The starting design is a 91-residue minibinder with both helix and strand, and the model finds no settled place for it on its target, an adenylyl-sulfate kinase from Bacteroidales. Every structure and every shift in binding described here comes from calculation, not experiment.

Target sequence: MHFHNEICPITVWLTGLPSSGKTTLGTGLKQLFFTTNINVILLDGDEVRKSICSDLGFSEKDRSENIRRVAAIAKLMNDQGFVVICCFVSPLISIREMAKQIIGEDRFCEVFVDAKVETCNKRDVKGLYKKANSGIIKDLTGVSAPYENPVSPTIHINTDALNIDQSLQLLYKGVLNFVSKLNH

Starting binder, the first lead: SPRLAVVEVPADVSLEEAIELLKELLRAVGVPEEEIEEIMKKHKKEIKELLKDKESDVILRIDPYGVIALLEKKDGKLKIMAFRLKKRKKQ

In silico complex, binder last:
Amino acid sequence: MHFHNEICPITVWLTGLPSSGKTTLGTGLKQLFFTTNINVILLDGDEVRKSICSDLGFSEKDRSENIRRVAAIAKLMNDQGFVVICCFVSPLISIREMAKQIIGEDRFCEVFVDAKVETCNKRDVKGLYKKANSGIIKDLTGVSAPYENPVSPTIHINTDALNIDQSLQLLYKGVLNFVSKLNH
Amino acid sequence: SPRLAVVEVPADVSLEEAIELLKELLRAVGVPEEEIEEIMKKHKKEIKELLKDKESDVILRIDPYGVIALLEKKDGKLKIMAFRLKKRKKQ
């Protein structure tokens, strides 16, 4: 038996296309931690853009600045003993690497929420694909702006193949295993 | 008390052996001794179901102690983990 006196708070960073299931999975993970009196917060791209990032658009520069601010908040909250769940498209390897460096590699649990653009288009939870297809919005990730798949994500969840319950179980297991390895 | 306790054993353990291992981990992470038997009664069915399959997992929420247990059967091993994370500060 192995015993550890301290658990380092982590950031669970969910990345993937719009409508891939990031917020649903992040909300389920938050609920798991919250119901056990674990200090946890969830930072969601839409909510952050209504508040701390309300000055930012969707250019590459603004997407990078959005992620920089979020990573800085995540680090500050980790230092205060909170588990942080980040639900952001975060489309480029470079901006996810930046977030990882700000937060710290040993605290950064990258989760690739993997769904094909066709599946995300059918789901279209926020109507973003409809708006992009009609020309109302430009630079939707996976349509007219690039998404770069993580090379070596900590957790890879294929939401094309898995239902929501199966996806949540993989997420929970992966996160708990990540936490256990940090204390070795 | 520790915040994380982990054990790994061959997967061919009996239900009684798995229960005793989990009890040891719950004691280690600070679950009160007087509560452990009731907790085990509450989760016994889930542990029994876990042990039926060759590969399986279950996450147990041990309220109100802020403890999560993960039991995972994989590759002929049973891994049991108990986590007691930092409690939210009350106002």
């Amino acid at each position: 038996m192995h015993f550890h006196n301290e658990i380092c708070p982590i950031t669970v960073w969910l990345t993937g296309l719009p409508s891939s299931g990031k917020t649903t999975l992040g909300t389920g993970l938050k609920q798991l931690f919250f119901t056990t009196n674990i200090n946890v917060i969830l930072l969601d791209g839409d909510e952050v853009r209504k508040s701390i990032c309300s000055d930012l658009g969707f250019s590459e520069k603004d997407r990078s600045e959005n992620i920089r601010r979020v990573a800085a908040i995540a680090k500050l909250m980790n230092d205060q003993g909170f588990v942080v769940i980040c639900c952001f498209v975060s489309p480029l390897i470079s901006i996810r690497e930046m977030a990882k460096q700000i937060i710290g590699e040993d605290r950064f649990c990258e989760v690739f929420v993997d769904a094909k653009v066709e599946t995300c288009n059918k789901r279209d939870v926020k109507g973003l694909y409809k708006k992009a297809n009609s020309g109302i919005i430009k630079d939707l990730t996976g349509v007219s702006a690039p998404y770069e798949n993580p090379v070596s994500p900590t957790i890879h969840i294929n939401t094309d193949a898995l239902n929501i319950d199966q996806s949540l179980q993989l997420l929970y297991k992966g996160v708990l295993n990540f936490v256990s390895k940090l204390n070795h | 008390s520790p915040r994380l306790a982990v054990v790994e054993v061959p997967a061919d353990v009996s239900l009684e052996e798995a229960i005793e291992l989990l009890k040891e981990l719950l004691r280690a992470v600070g679950v009160p001794e007087e509560e452990i038997e009731e907790i085990m009664k509450k989760h016994k069915k889930e542990i029994k179901e876990l042990l039926k399959d060759k590969e399986s997992d279950v996450i147990l929420r041990i309220d109100p102690y802020g403890v999560i247990a993960l039991l995972e059967k994989k590759d002929g091993k049973l891994k049991i983990m108990a986590f007691r994370l930092k409690k939210r500060k009350k106002q």

## Step 1: F83Y

This mutation adds a hydroxyl to Phe83, in the binder's fourth strand. The variant is predicted to bind more weakly. Neither version docks reliably, so no contacts explain why.

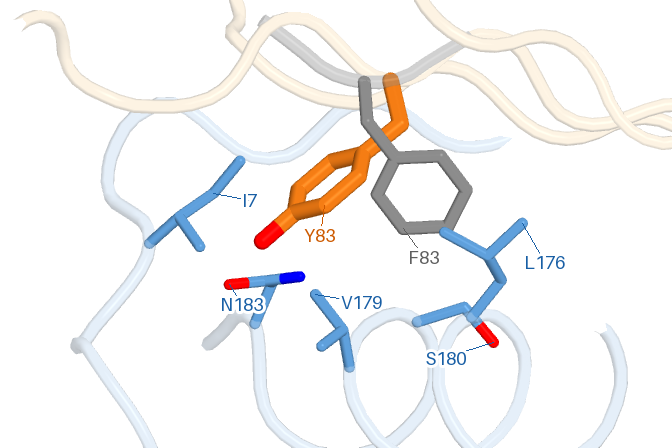
F83Y near target Ile7, Leu176, Val179 and Ser180, with the old side chain gray, the new one orange and target residues blue. Only one of the repeated predictions is pictured each time, with dashes for its possible hydrogen bonds; the discussion ignores those that don't recur across predictions.

## Step 2: L25I/L70F

Two binder leucines without known partners change, Leu25 in the first helix and Leu70 in the third strand. The calculation disfavors the pair, and the placement stays uncertain.

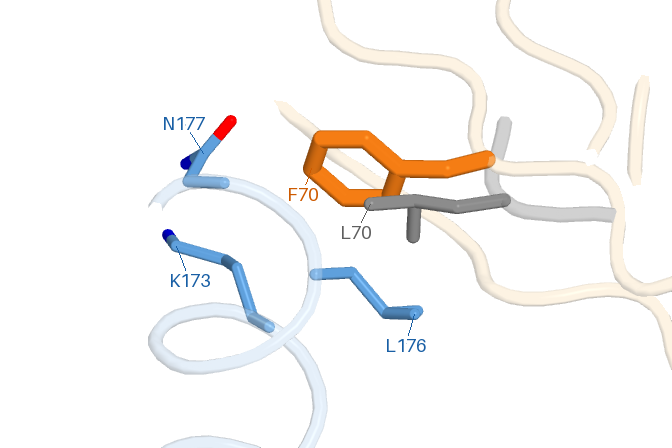
L70F beside target Lys173, Leu176 and Asn177.

## Step 3: R61K

Arg61, in the binder's second strand, becomes lysine and keeps its positive charge. Predicted binding is about the same, still without a defined interface, and the starting design remains the current lead.

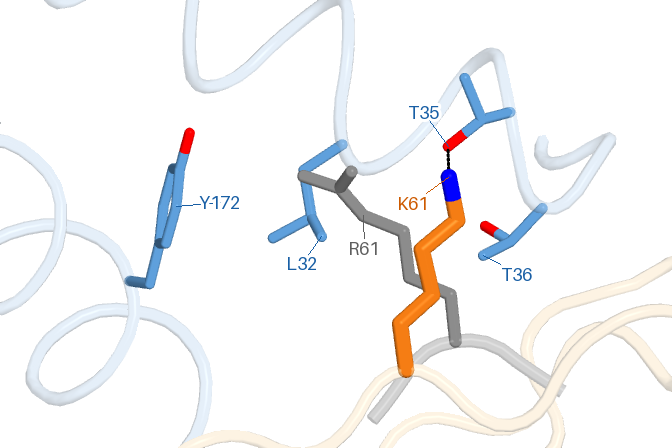
R61K with target Leu32, Thr35, Thr36 and Tyr172.

## Step 4: A5I

A branched isoleucine replaces little Ala5 in the binder's first strand. Weaker binding is predicted, with no dependable structure to suggest a cause.

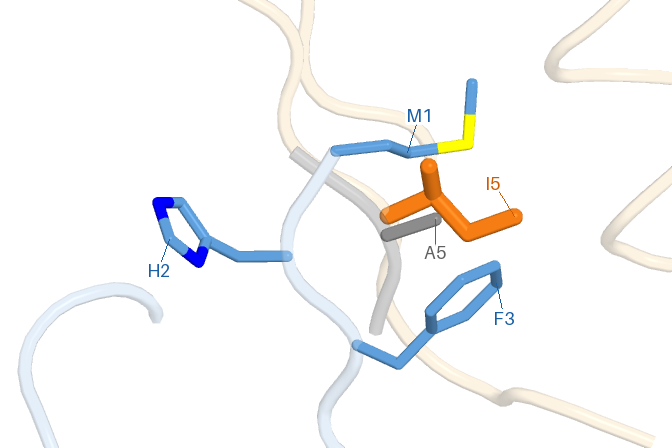
A5I near target Met1, His2 and Phe3.

## Step 5: D57Q

Asp57, in the binder's second strand, trades its charge for a longer, neutral amide. This is disfavored by the calculation, and the binder remains unplaced.

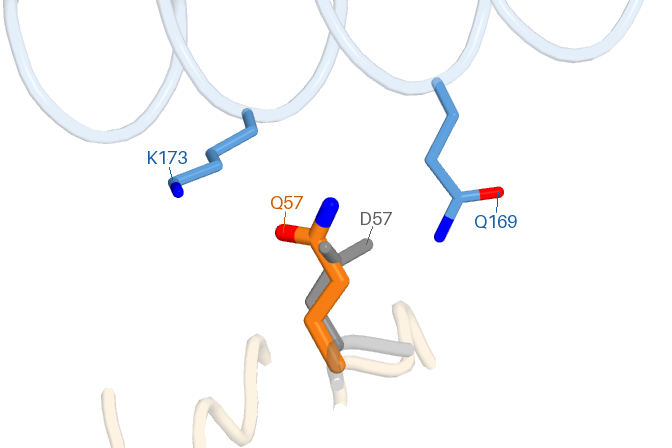
D57Q with target Gln169 and Lys173.

## Step 6: E24Q/D57N

Binder Glu24, in the first helix, and Asp57 each become the amide of matching size. The prediction hardly moves, so neither is kept. Charge alone may not explain step 5, though the second mutation and the unresolved docking blur the comparison.

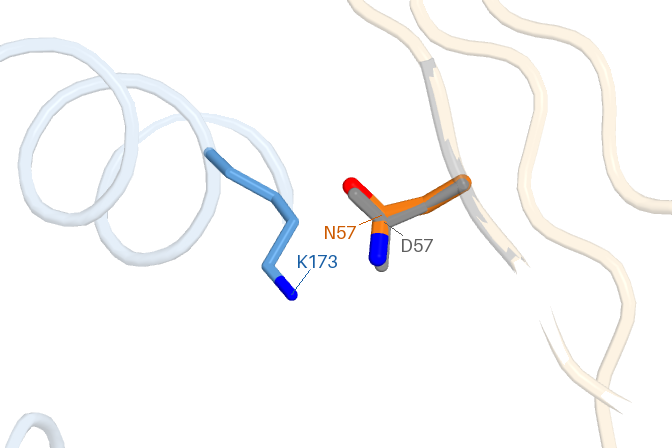
D57N near target Lys173, with the old binder laid onto the new pose.

## Step 7: L70F

Binder Leu70 becomes phenylalanine again, now alone. The variant is predicted to bind more weakly and still has no clear footing. The larger ring could therefore account for some of the loss in step 2.

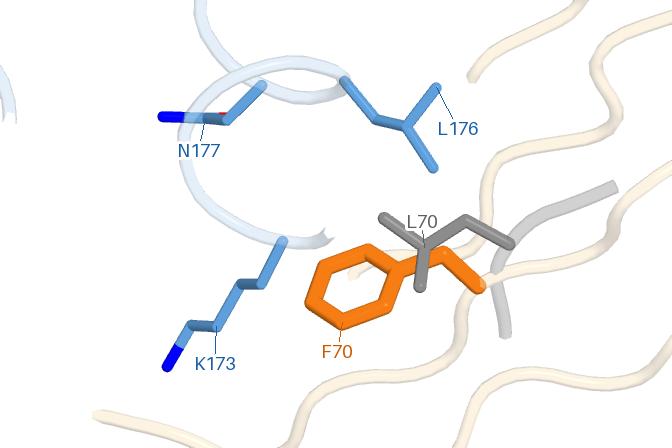
L70F alone, with target Lys173, Leu176 and Asn177.

## Step 8: D63P

Proline replaces Asp63, a binder loop residue with no assignable contacts. The design is predicted to bind far more tightly and becomes the current lead.

For the first time, the binder docks convincingly. Pro63 rests against target Thr35 and Thr36, and its backbone hydrogen bonds to target Asn37. Proline restricts the backbone and may hold the loop in a fitting shape, while dropping the carboxylate may make close packing less costly.

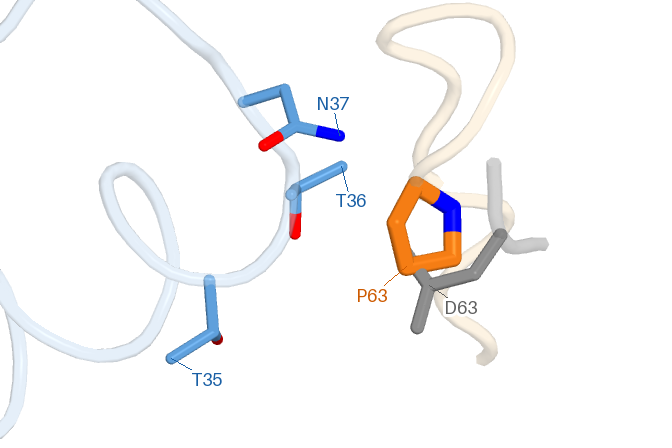
D63P beside target Thr35, Thr36 and Asn37.

## Step 9: P2T/R84W

Pro2, in the binder's opening loop, lies against target Phe3, while Arg84 in its fourth strand only grazes target Ile7. Changing them to threonine and tryptophan is strongly disfavored by the calculation.

The binder loses its defined position. Lost packing against the target's phenyl ring or the bulk of tryptophan could be responsible, but this step cannot separate them.

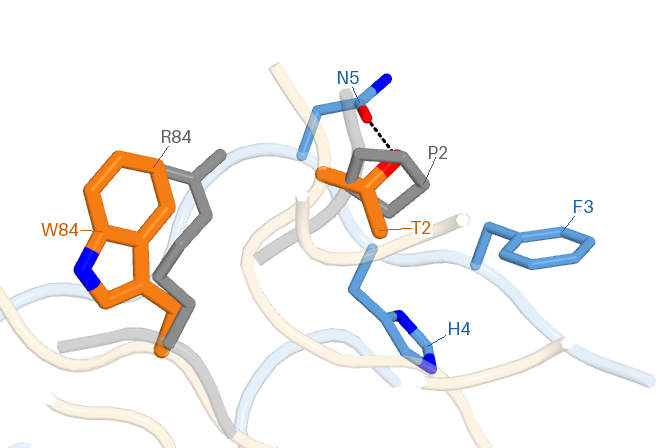
P2T/R84W with target Phe3, His4 and Asn5.

## Step 10: R3Q/I62K

Arg3, in the binder's first strand, pairs backbones with target His4 and touches target Asn5 and Ile7. Ile62, in its second strand, brushes target Thr36. With glutamine and lysine in their places, predicted binding weakens.

Binder Gln3 keeps the backbone pairing, contacts target Glu6 and Ile7, and hydrogen bonds to the latter's backbone. Binder Lys62 finds no lasting partner. Despite some gains elsewhere, binder Asp57, Arg61 and Pro63 lose their packing against target Gln169, Leu32 and Thr36, respectively. Those losses may outweigh the new contacts.

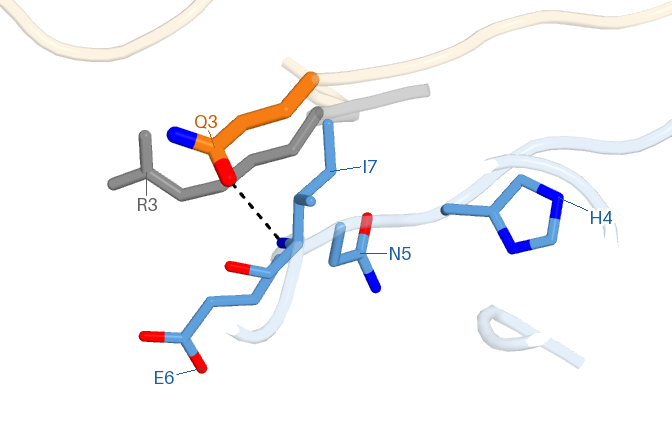
R3Q alongside target His4, Asn5, Glu6 and Ile7.

## Step 11: F83D/K87Y

In the current lead, Phe83 sits against target Leu176, Val179 and Ser180, while binder loop residue Lys87 skims target Asn37, Ile38 and Asn39. The variant with aspartate and tyrosine is predicted to bind much more weakly.

No reliable docking survives. Putting a charge on a largely hydrophobic helix face is the likelier cause, although the tyrosine may contribute.

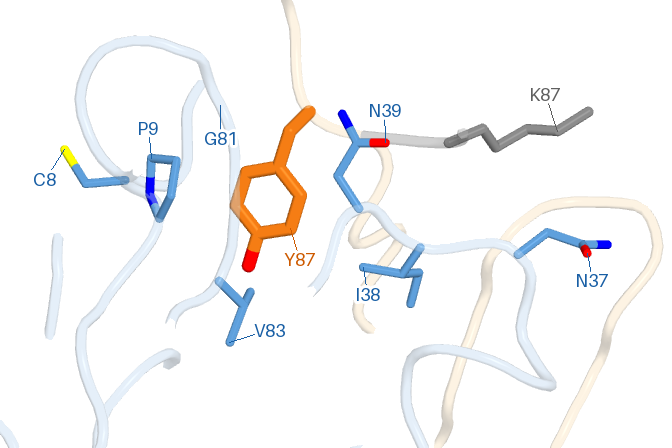
K87Y near target Asn37, Ile38 and Asn39, with the variant laid onto the earlier design's pose.

## Step 12: R88L

Arg88, in the binder's closing loop, lies against target Phe34, Asn37 and Asn39. It hydrogen bonds to the target's Phe34 backbone and to Asn37, with which it also pairs backbones. The calculation strongly disfavors leucine here.

Binder Leu88 makes no persistent contact, and the backbone bond between binder Lys86 and target Asn39 disappears too. Arginine's long reach and hydrogen bond donors probably anchor this whole stretch.

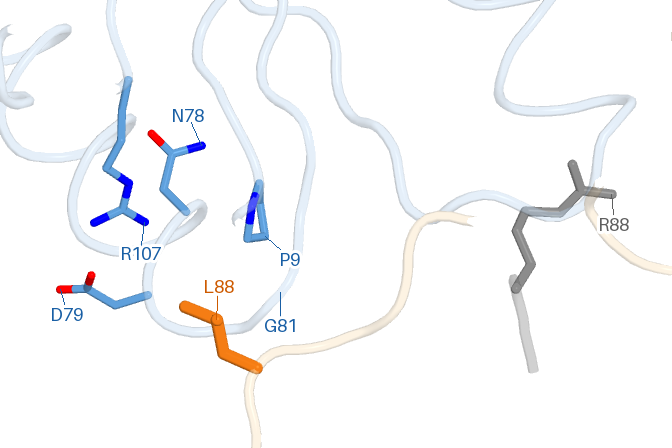
R88L with target Pro9, Asn78, Asp79 and Arg107, the old binder laid onto the new pose.

## Step 13: P63Q/K86Q

Glutamine replaces two binder loop residues: Pro63, which meets target Thr35, Thr36 and Asn37, and Lys86, whose backbone bonds to target Asn39. Much weaker binding is predicted.

The placement becomes uncertain again. Given step 8, losing the rigid proline is the natural suspect, though K86Q is not tested alone.

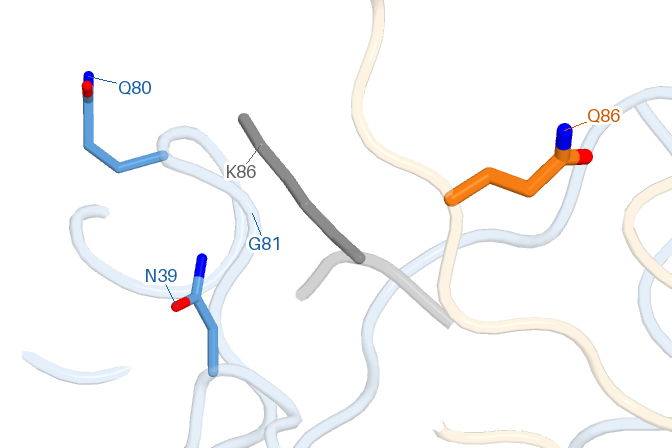
K86Q near target Asn39, Gln80 and Gly81, with the variant laid onto the earlier design's pose.

## Step 14: V6I/K86A

Binder Val6, in the first strand, grows to isoleucine, and Lys86 shrinks to alanine. Both original residues bond through their backbones, to target His2 and Asn39 respectively. The pair is favored by the calculation and joins D63P in the current lead.

Binder Ile6 keeps its backbone bond, while Ala86 here only brushes target Asn37 and Ile38. These contacts do not explain the gain, and neither mutation can be credited alone.

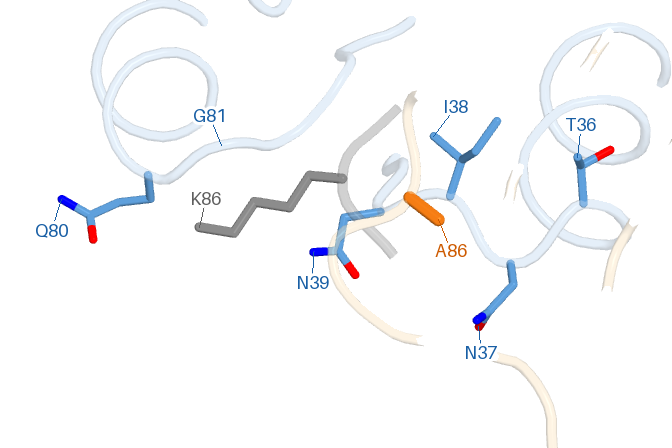
K86A with target Asn37, Ile38, Asn39 and Gln80.

## Step 15: I68M

Ile68, in the binder's third strand, nestles among target Leu32, Phe33, Thr36, Ile38 and Leu176. With methionine there, the design is predicted to bind far more weakly.

Methionine misses target Ile38 but keeps the other partners. Binder Met81 gains target Ser180, while binder Asp57 and Leu70 lose hold of target Gln169 and Lys173, respectively. This pocket seems to need isoleucine's compact, branched shape as well as its hydrophobicity.

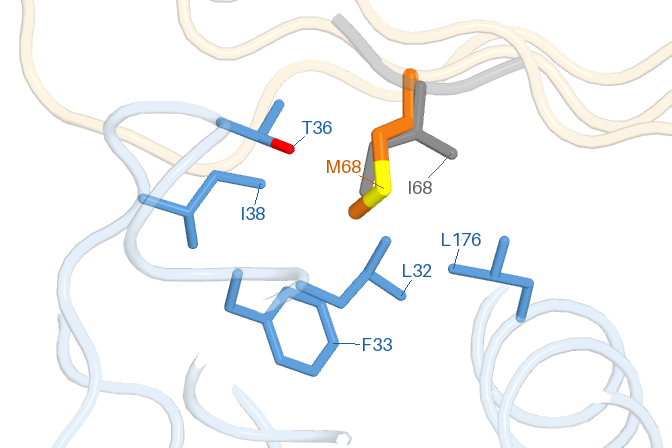
I68M among target Leu32, Phe33, Thr36, Ile38 and Leu176.

## Step 16: L85F

Binder loop residue Leu85 touches target Ile7, Phe33 and Ile38. The phenylalanine variant is predicted to bind more tightly and becomes the current lead.

The ring keeps those partners and also reaches target Val83, Leu176 and Val179, apparently filling hydrophobic space that leucine leaves open. Nearby, binder Lys87 gains packing against target Asn37, as does binder Arg88 against target Asn39.

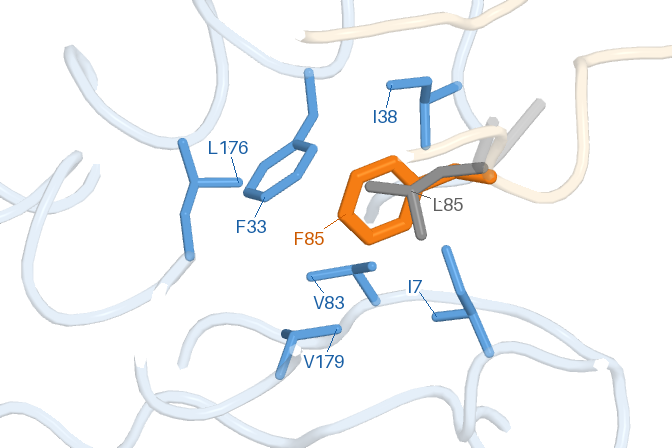
L85F among target Ile7, Phe33, Ile38, Val83, Leu176 and Val179.

## What this target wants

The best design carries V6I/D63P/L85F/K86A. It has a confidently modelled interface and is predicted to bind far more tightly than the start.

Final sequence: SPRLAIVEVPADVSLEEAIELLKELLRAVGVPEEEIEEIMKKHKKEIKELLKDKESDVILRIPPYGVIALLEKKDGKLKIMAFRFAKRKKQ

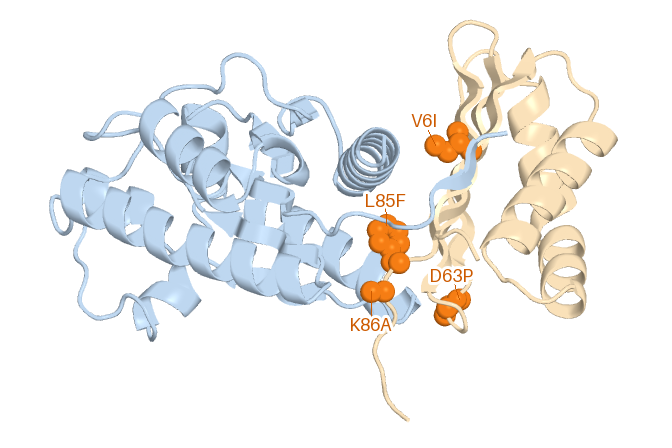
The whole final complex, with the target pale blue, the binder pale orange and side chains that differ from the start as orange spheres.

The predictions favor well-fitted hydrophobic side chains over the target patch around Phe33, Ile38, Leu176 and Val179. On the binder, that means a branched isoleucine at 68, phenylalanine at 85, probably phenylalanine at 83, and leucine rather than phenylalanine at 70.

Around that core, they favor proline at binder position 63, against target Thr36, and arginine at 88, hydrogen bonding to target Phe34 and Asn37. Backbones matter in the model too: the binder's first strand pairs with target His2 and His4, and in the final complex binder Ala86 bonds to target Asn39. Binder Asp57 hydrogen bonds to target Gln169 and forms a salt bridge with target Lys173, though no step shows that its charge is essential.

The calculations argue most clearly against methionine at binder position 68, leucine at 88 and a return to aspartate at 63. A charge at 83 also looks risky, though that evidence comes from a paired mutation.